Target sequence, from the bacterial energy transducer TonB: MPPRSDASHLNNPAPAYPALSRRLSEQGQVLLNVYILANGAVGEINLRRSSGYPRLDEAAMAAVQRWRYLPARRGGEPIPFWYVQPIIFALNR

Starting sequence of the 92-residue minibinder: MLSREEIREKLEEKAEEILEENGSDQDFDEAIEILGELVKEAMGEYELDIDAAQILMNFVVQFVMENDEFDEEVLEEFVENFLDELEEVLNQ

Folding the sequences together gives this model.
């Protein structure tokens, strides 16, 4: 069973939108590979798909580094697992 | 605001385009990008905030990662579950 995608239900704060990116209207989606440990902590992060803007990619990785997840389970036991985490940067708010 | 049935029709049309263009032999990252276009369309139609859009995008990624192959039955399940998630975020 993969990890649960409810990281946001753990009140994980969204990445800070970099000020220069907001000024330049840079938007996009980042996909991150996140190694979620059995205790729900983030162990490793690497960039799976760039948004096309390095500032957005770096903001996403910095924020997710501090997130907590519900870990994956096998037979009811929590296990570490690689998860794909999307992060959206959009200026419609 | 569009009704649930009107949104279903838009989603079904987009899903059929994805199948016709890519078939069932899709790269998962590309599928995430293509189905993520539905989230962007919902943002425009319903003026969703970023938090709601993020919830829907998490659903898209999880669905793509849990399915090896996208046939008609799988995409029909996706559309129904996406509509349920969309209604839930709209009722918050």
């Amino acid at each position: 069973m993969p990890p649960r995608s409810d990281a946001s239900h753990l009140n994980n704060p969204a990445p800070a939108y970099p000020a220069l990116s907001r000024r330049l209207s840079e938007q996009g989606q980042v996909l991150l590979n996140v190694y979620i440990l059995a205790n729900g902590a983030v162990g490793e992060i690497n960039l799976r798909r760039s948004s096309g803007y390095p500032r957005l990619d770096e903001a996403a990785m910095a924020a997710v580094q501090r997130w907590r997840y519900l870990p994956a389970r096998r037979g009811g036991e929590p296990i570490p697992f690689w998860y794909v985490q999307p992060i959206i940067f959009a200026l419609n708010r | 605001m569009l009704s649930r049935e009107e949104i279903r029709e838009k989603l079904e049309e987009k899903a059929e385009e994805i199948l016709e263009e890519n078939g069932s032999d899709q790269d998962f990252d590309e599928a995430i990008e293509i189905l993520g276009e539905l989230v962007k369309e919902a943002m425009g139609e319903y003026e969703l905030d970023i938090d709601a859009a993020q919830i829907l995008m998490n659903f898209v990624v999880q669905f793509v990662m849990e399915n090896d192959e996208f046939d008609e039955e799988v995409l029909e399940e996706f559309v129904e579950n996406f509509l349920d998630e969309l209604e839930e975020v709209l009722n918050q």

The site lay mainly on the target's strands, around Gln29, Leu31, Arg48, Arg49 and the stretch from Val84 to Ile88, together with neighbouring loops. The starting binder met it with helices 2 and 3. All structures and binding changes described here were predicted by computation, not observed in experiments. Each candidate was made from, and compared with, the best design so far, called the template. Edited residues always belong to the binder.

The first candidate was K40F+V61A. Lys40, in helix 2, had no steady target contact, while Val61, in helix 3, rested on target Val84 and Pro86. The prediction suggested better binding, and the candidate became the template. Phe40 lay against target Gly28, Ile88 and Ala90, and Ala61 kept only the Pro86 contact. An aromatic ring covering this nonpolar patch was a plausible source of the gain, although neither edit was tested alone.

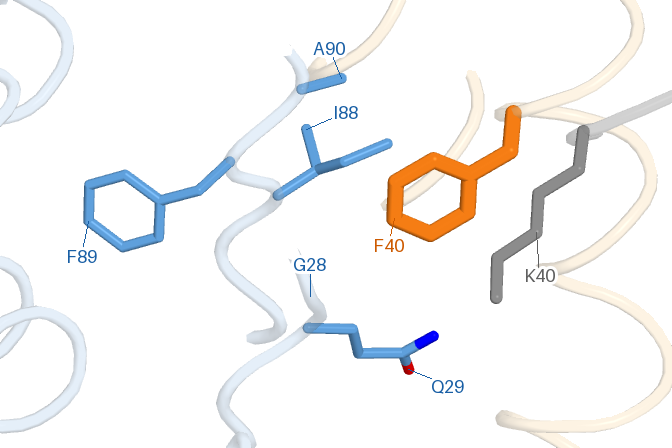
K40F is shown with target Gly28, Ile88 and Ala90; in close-ups the old side chain is gray, the new one orange and target residues blue. Each close-up shows one of several predicted models, with close polar atoms joined by dashes; a bond that most other predictions lack is treated as absent in the text.

E33D shortened a helix 2 glutamate that formed a salt bridge with target Arg49. Modeling suggested that the binder retained its affinity, and the template stayed. Asp33 made the same salt bridge, so either acid apparently sufficed, despite some rearranged packing elsewhere.

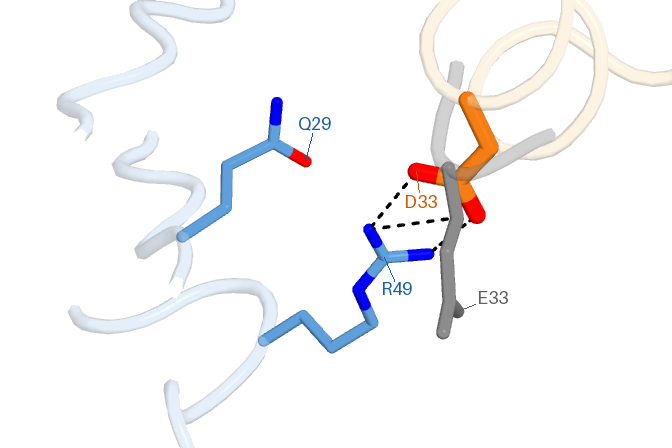
E33D is shown with target Gln29 and Arg49.

M43V replaced a helix 2 methionine that leaned on target Ala90. Predicted affinity increased, and the edit was carried forward. Val43 touched both Ala90 and Asn92 of the target, while binder Ile32 moved from target Leu31 to Pro86. The compact side chain may have let the helix settle more favorably on the strands.

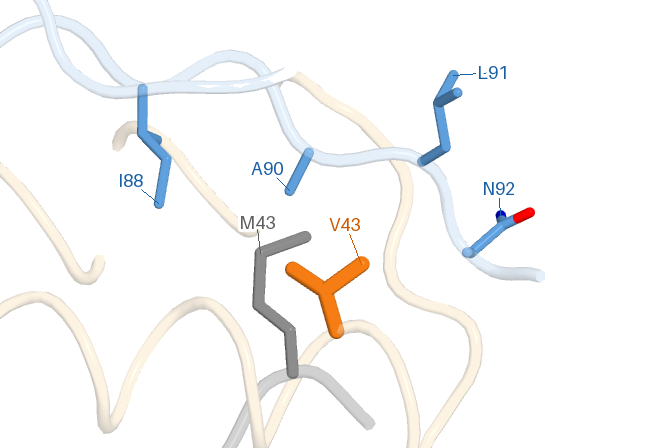
M43V is shown with target Ile88, Ala90, Leu91 and Asn92.

L38I altered a helix 2 position with no steady target contact. Candidate and template were predicted to bind about equally, so the edit was dropped. Ile38 also stayed clear of the target, consistent with a conservative exchange outside the interface.

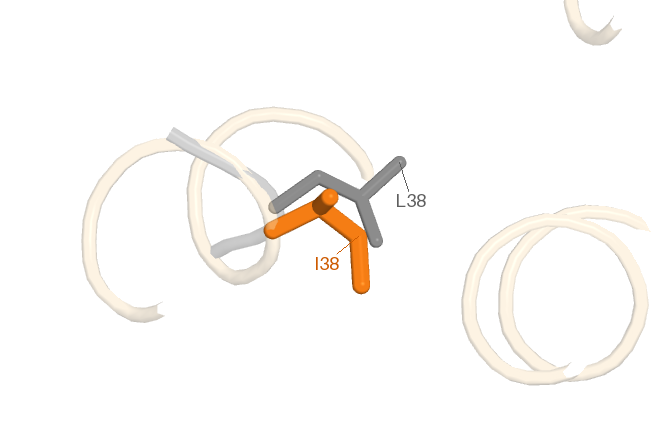
L38I is shown, with no target residue close enough to be drawn.

Q54H changed a helix 3 glutamine that packed against target Ala14, Trp67 and Ile87 and hydrogen-bonded to the backbone of Pro86 and Ile88. In the model it appeared to impair binding severely, and it was discarded. His54 still touched Ala14 and Trp67 but made neither hydrogen bond, and binder Asp51 lost its bond to the target Ala14 backbone. A glutamine amide can donate and accept hydrogen bonds along a strand edge, in a geometry that the ring probably could not reproduce.

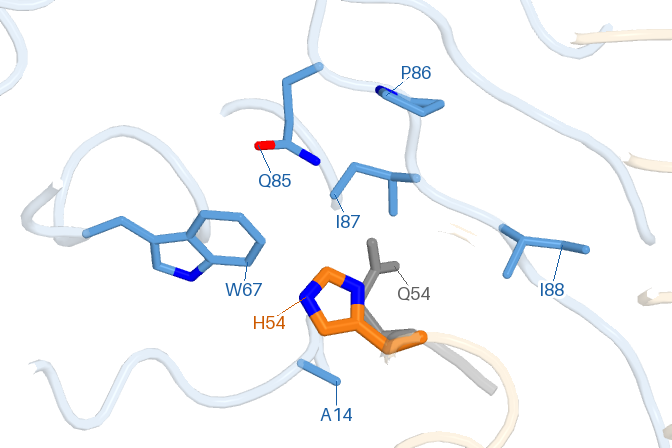
Q54H is shown with target Ala14, Trp67, Pro86 and Ile88.

In E47T+Q62L+E66W, loop residue Glu47 had touched target Asn92, and Gln62 in helix 3 had hydrogen-bonded to target Tyr83 and the Pro3 backbone; Glu66 had no steady partner. According to the prediction, this candidate bound far worse than the template, and it was set aside. The pose shifted, Leu62 touched only target Pro2, and neither Thr47 nor Trp66 held a contact. Binder Ile32, Val39 and Val43 also lost packing. The missing Gln62 hydrogen bonds may have contributed, but the edits could not be separated.

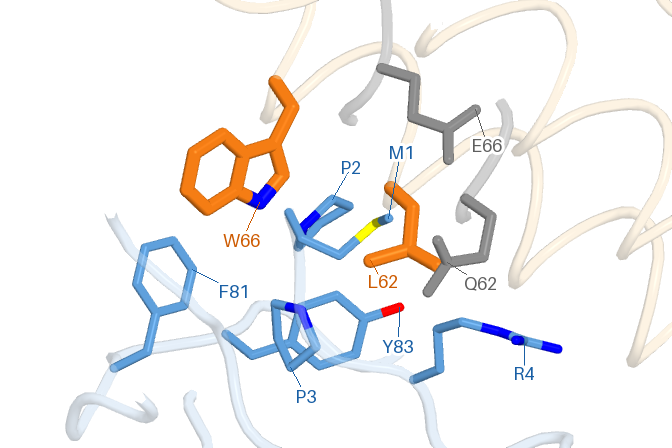
Q62L and E66W are shown with target Pro2, Pro3, Phe81 and Tyr83.

I50D+D51N+N81R involved two helix 3 residues: Ile50, packed against target Ala14, Tyr17 and Phe89, and Asp51, bonded to the Ala14 backbone. Asn81, in helix 4, had no steady contact. The computed result suggested better binding, and all three edits entered the template. Asp50 exchanged nonpolar packing for a salt bridge with target Arg22, Asn51 kept the backbone bond, and Arg81 found no partner. The new charge pair was a reasonable explanation, though an untested one.

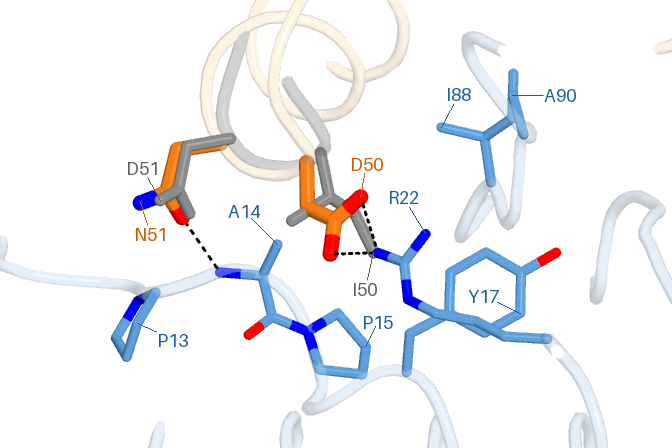
I50D and D51N are shown with target Ala14, Tyr17 and Arg22.

E47D shortened the loop glutamate, which by then only grazed target Asn92. Modeling indicated that the binder kept about the same affinity, and the edit was not adopted. Asp47 packed against and hydrogen-bonded to Asn92, and also bonded to the target Arg93 backbone. Such bonds at the target's chain end may have gained little over bonds to water.

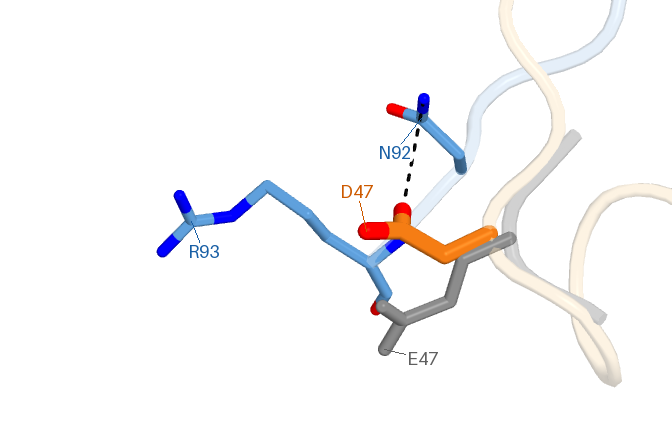
E47D is shown with target Asn92 and Arg93.

E47D+I55Q paired the same edit with one at Ile55, a helix 3 residue lacking steady target contact. Predicted affinity was maintained, and the template was unchanged. Asp47 again engaged target Asn92, while Gln55 found no partner, suggesting that neither edit mattered much.

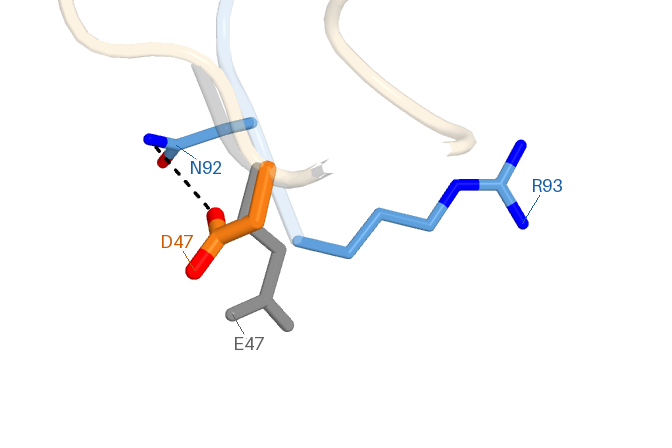
E47D from this candidate is shown with target Asn92 and Arg93.

E33D+D50E+Q54A altered three polar contacts: Glu33 with target Gln29 and Arg49, Asp50 with target Arg22, and Gln54 with the strand backbone. The candidate was predicted to bind much more weakly than the template and was rejected. It took a different pose, with Asp33 paired to target Arg48, Glu50 against Ile87 and Ile88, and Ala54 against Pro86. Because E33D alone had been tolerated earlier, the lost Gln54 hydrogen bonds and Arg22 salt bridge were the likelier causes.

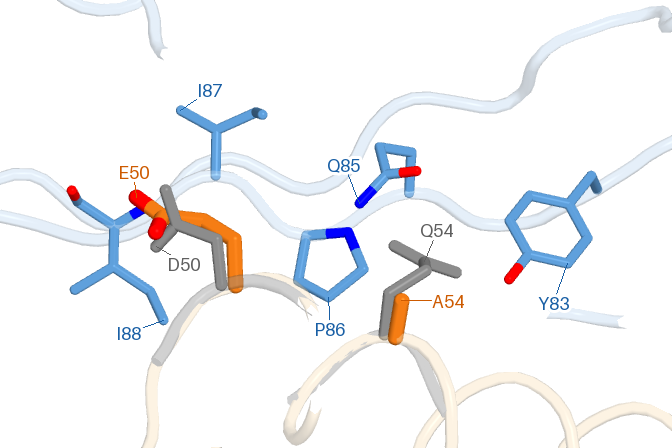
Q54A and D50E are shown with target Pro86, Ile87 and Ile88, the template laid onto the candidate's pose.

In F28L+F40W+Q54M, Phe28 of helix 2 had rested on target Val84, Phe40 had covered target Gln27 to Gln29, Ile88 and Ala90, and Gln54 had held the strand backbone. The combination appeared to impair modeled binding greatly and was not kept. Leu28 lost contact, Trp40 reached only Ala90, and Met54 merely brushed target Ala14 and Ile88. Methionine lacks the amide needed for the backbone bonds, but poorer packing at the other two positions could have shared the blame.

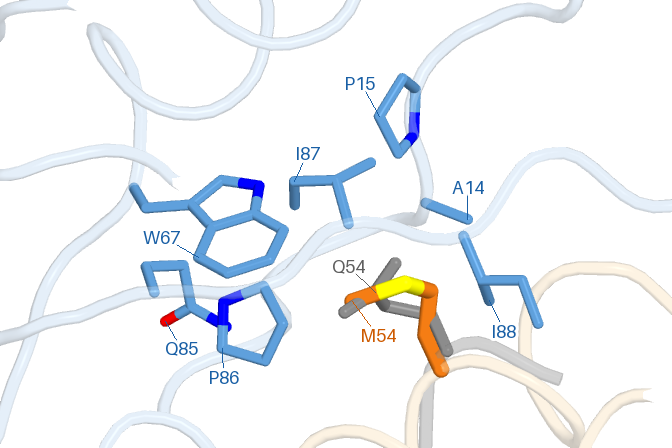
Q54M is shown with target Ala14, Trp67, Pro86 and Ile88.

G36F+E37Q+N58D changed Gly36 and Glu37 in helix 2, both in marginal contact with target Gln29, and Asn58 in helix 3, which hydrogen-bonded to target Gln85. Gly36 also lay near target Ile88. By the prediction, this candidate bound far worse, and the template stood. No reliable pose emerged, so new contacts could not be assigned. A ring might not have fitted in the space left by glycine, or a charge might have been unwelcome beside Gln85.

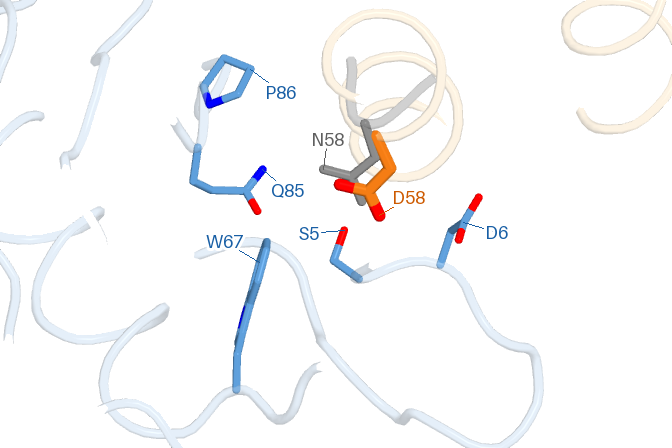
N58D is shown with target Trp67, Gln85 and Pro86, the candidate laid onto the template's pose.

Q26M+G44R+M65E replaced Gln26 in a loop and Gly44 in helix 2, neither in steady contact, and Met65 in helix 3, which touched target Pro2 and Tyr83. The calculation suggested better binding, and this candidate became the template. Met26 remained without a partner, Arg44 grazed target Leu91 and Arg93, and Glu65 only brushed Tyr83. Binder Glu30 lost a salt bridge to target Arg49. The contacts did not explain the gain.

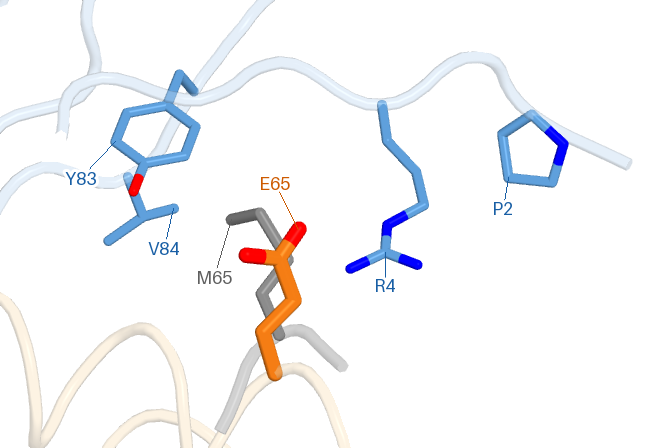
M65E is shown with target Pro2, Arg4, Tyr83 and Val84.

Q54I+M57L altered the backbone-binding Gln54 and its helix 3 neighbour Met57, which lay across target Gln29, Pro86 and Ile88. Modeling suggested that the binder lost much of its affinity, and both edits were discarded. The complex could not be placed with confidence. The inability of an isoleucine side chain to hydrogen-bond was a likely factor, while the effect of Leu57 remained unknown.

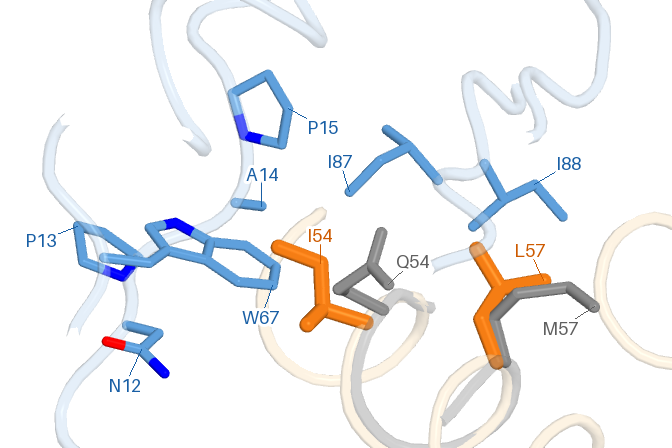
Q54I and M57L are shown with target Ala14, Trp67, Ile87 and Ile88, the candidate laid onto the template's pose.

L48F enlarged a loop residue whose backbone hydrogen-bonded to target Asn92. Predicted affinity decreased, and leucine was retained. Phe48 made only marginal contact with Asn92, without that bond. The bulkier ring may have reshaped the loop and drawn its backbone away.

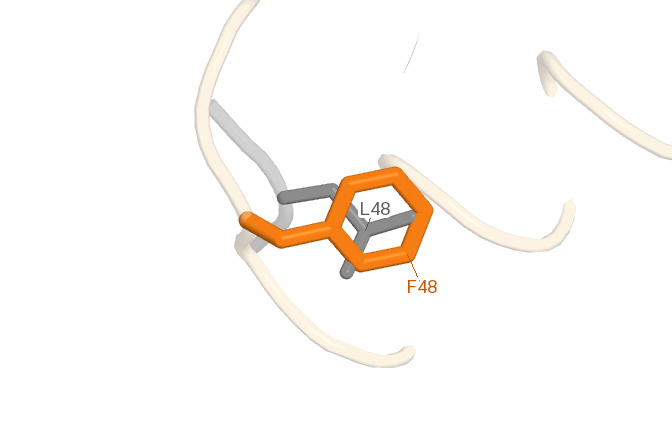
L48F is shown, with no target residue close enough to be drawn.

In D29S+A53L+Q54I, Asp29 of helix 2 had touched target Leu31 and formed a salt bridge with Arg48, Ala53 of helix 3 had grazed target Ile88, and Gln54 had bonded to the strand backbone. The candidate was computed to bind far more weakly and was abandoned. It gave no dependable pose. Loss of the glutamine again fitted the result, although a missing salt bridge or crowding by Leu53 could also have contributed.

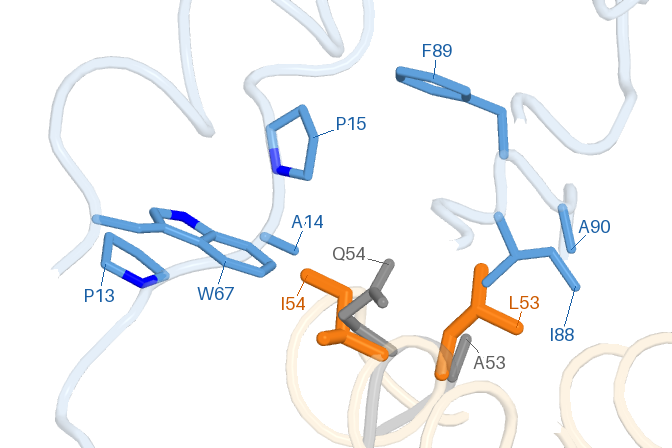
Q54I and A53L are shown with target Ala14, Trp67 and Ile88, the candidate laid onto the template's pose.

D49E lengthened a loop aspartate that only skimmed target Asn92. It appeared to leave modeled binding unaffected and was not taken up. Glu49 carried the same charge and made the same marginal contact, which probably accounted for the indifference.

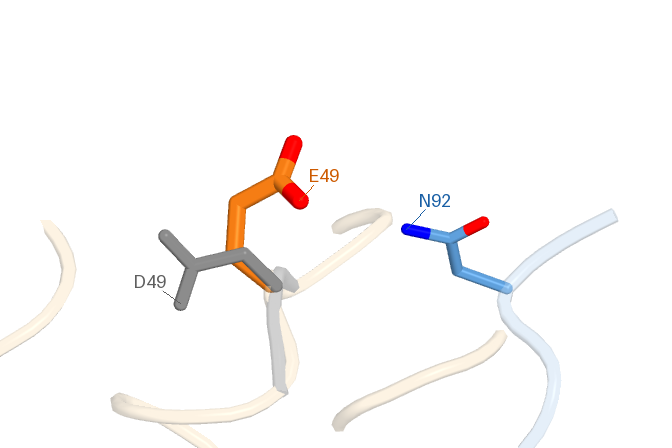
D49E is shown with target Asn92.

E69K reversed the charge of a loop residue with no steady target contact. According to the prediction, the candidate bound no differently from the template, which was kept. Lys69 likewise had no partner, so its charge presumably lay too far away to matter.

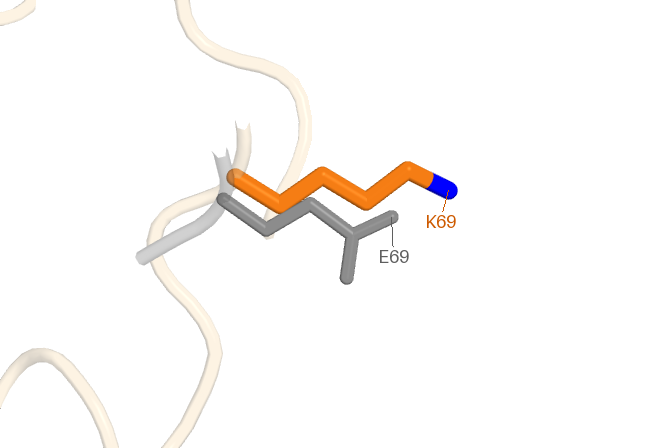
E69K is shown, with no target residue close enough to be drawn.

E16R reversed a charge in helix 1, at a position that did not engage the target. The model suggested unchanged binding, and the template remained. Arg16 made no steady contact either, as expected for a helix away from the interface.

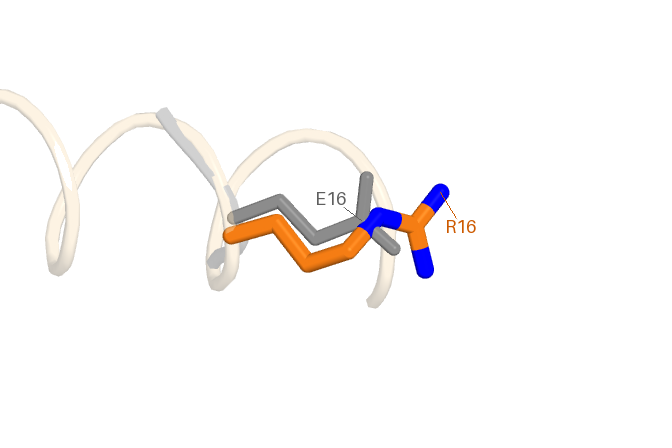
E16R is shown, with no target residue close enough to be drawn.

The best design overall carried Q26M+K40F+M43V+G44R+I50D+D51N+V61A+M65E+N81R. It was predicted to bind far better than the starting design, with a confidently modeled interface.

Final sequence: MLSREEIREKLEEKAEEILEENGSDMDFDEAIEILGELVFEAVREYELDDNAAQILMNFVAQFVEENDEFDEEVLEEFVERFLDELEEVLNQ

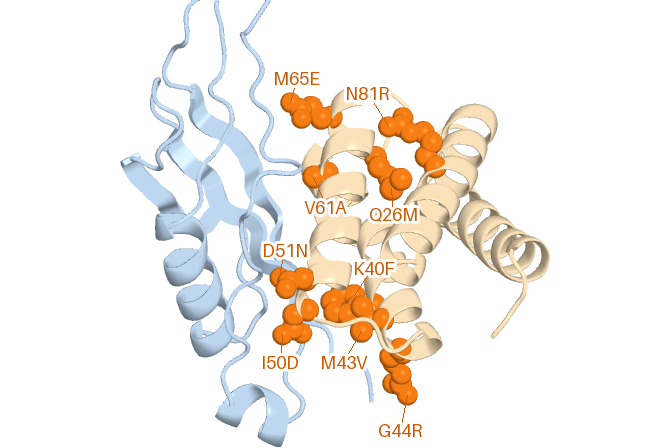
The whole final complex is shown with the target pale blue, the binder pale orange and side chains that differ from the start as orange spheres.

Taken together, the predictions favored a binder that hydrogen-bonded to the target's strand backbone at Pro86 and Ile88 through a glutamine at position 54. Every candidate that replaced it fared far worse, although only histidine was tested alone. Nonpolar side chains covered the surrounding target surface: binder Phe28 on Val84, Ile32, Met57 and Ala61 on Pro86, and Val39 and Phe40 on Ile88. A compact valine was preferred to methionine at position 43, against target Ala90.

At the rim, the favored design placed acids opposite the target's arginines, with binder Asp29 facing Arg48, Glu33 (where aspartate also served) facing Arg49, and Asp50 facing Arg22. Binder Asn51 and Asn58 hydrogen-bonded to the target's Ala14 backbone and Gln85, respectively, and the backbone of binder Leu48 held target Asn92.

The predictions argued against replacing binder Gln54 or putting phenylalanine at position 48. Added bulk at positions 36, 40 and 53 and removal of Gln62 were also suspect, but were seen only in combination with other edits. Extra hydrogen bonds from position 47 and charge reversals away from the site brought no predicted benefit.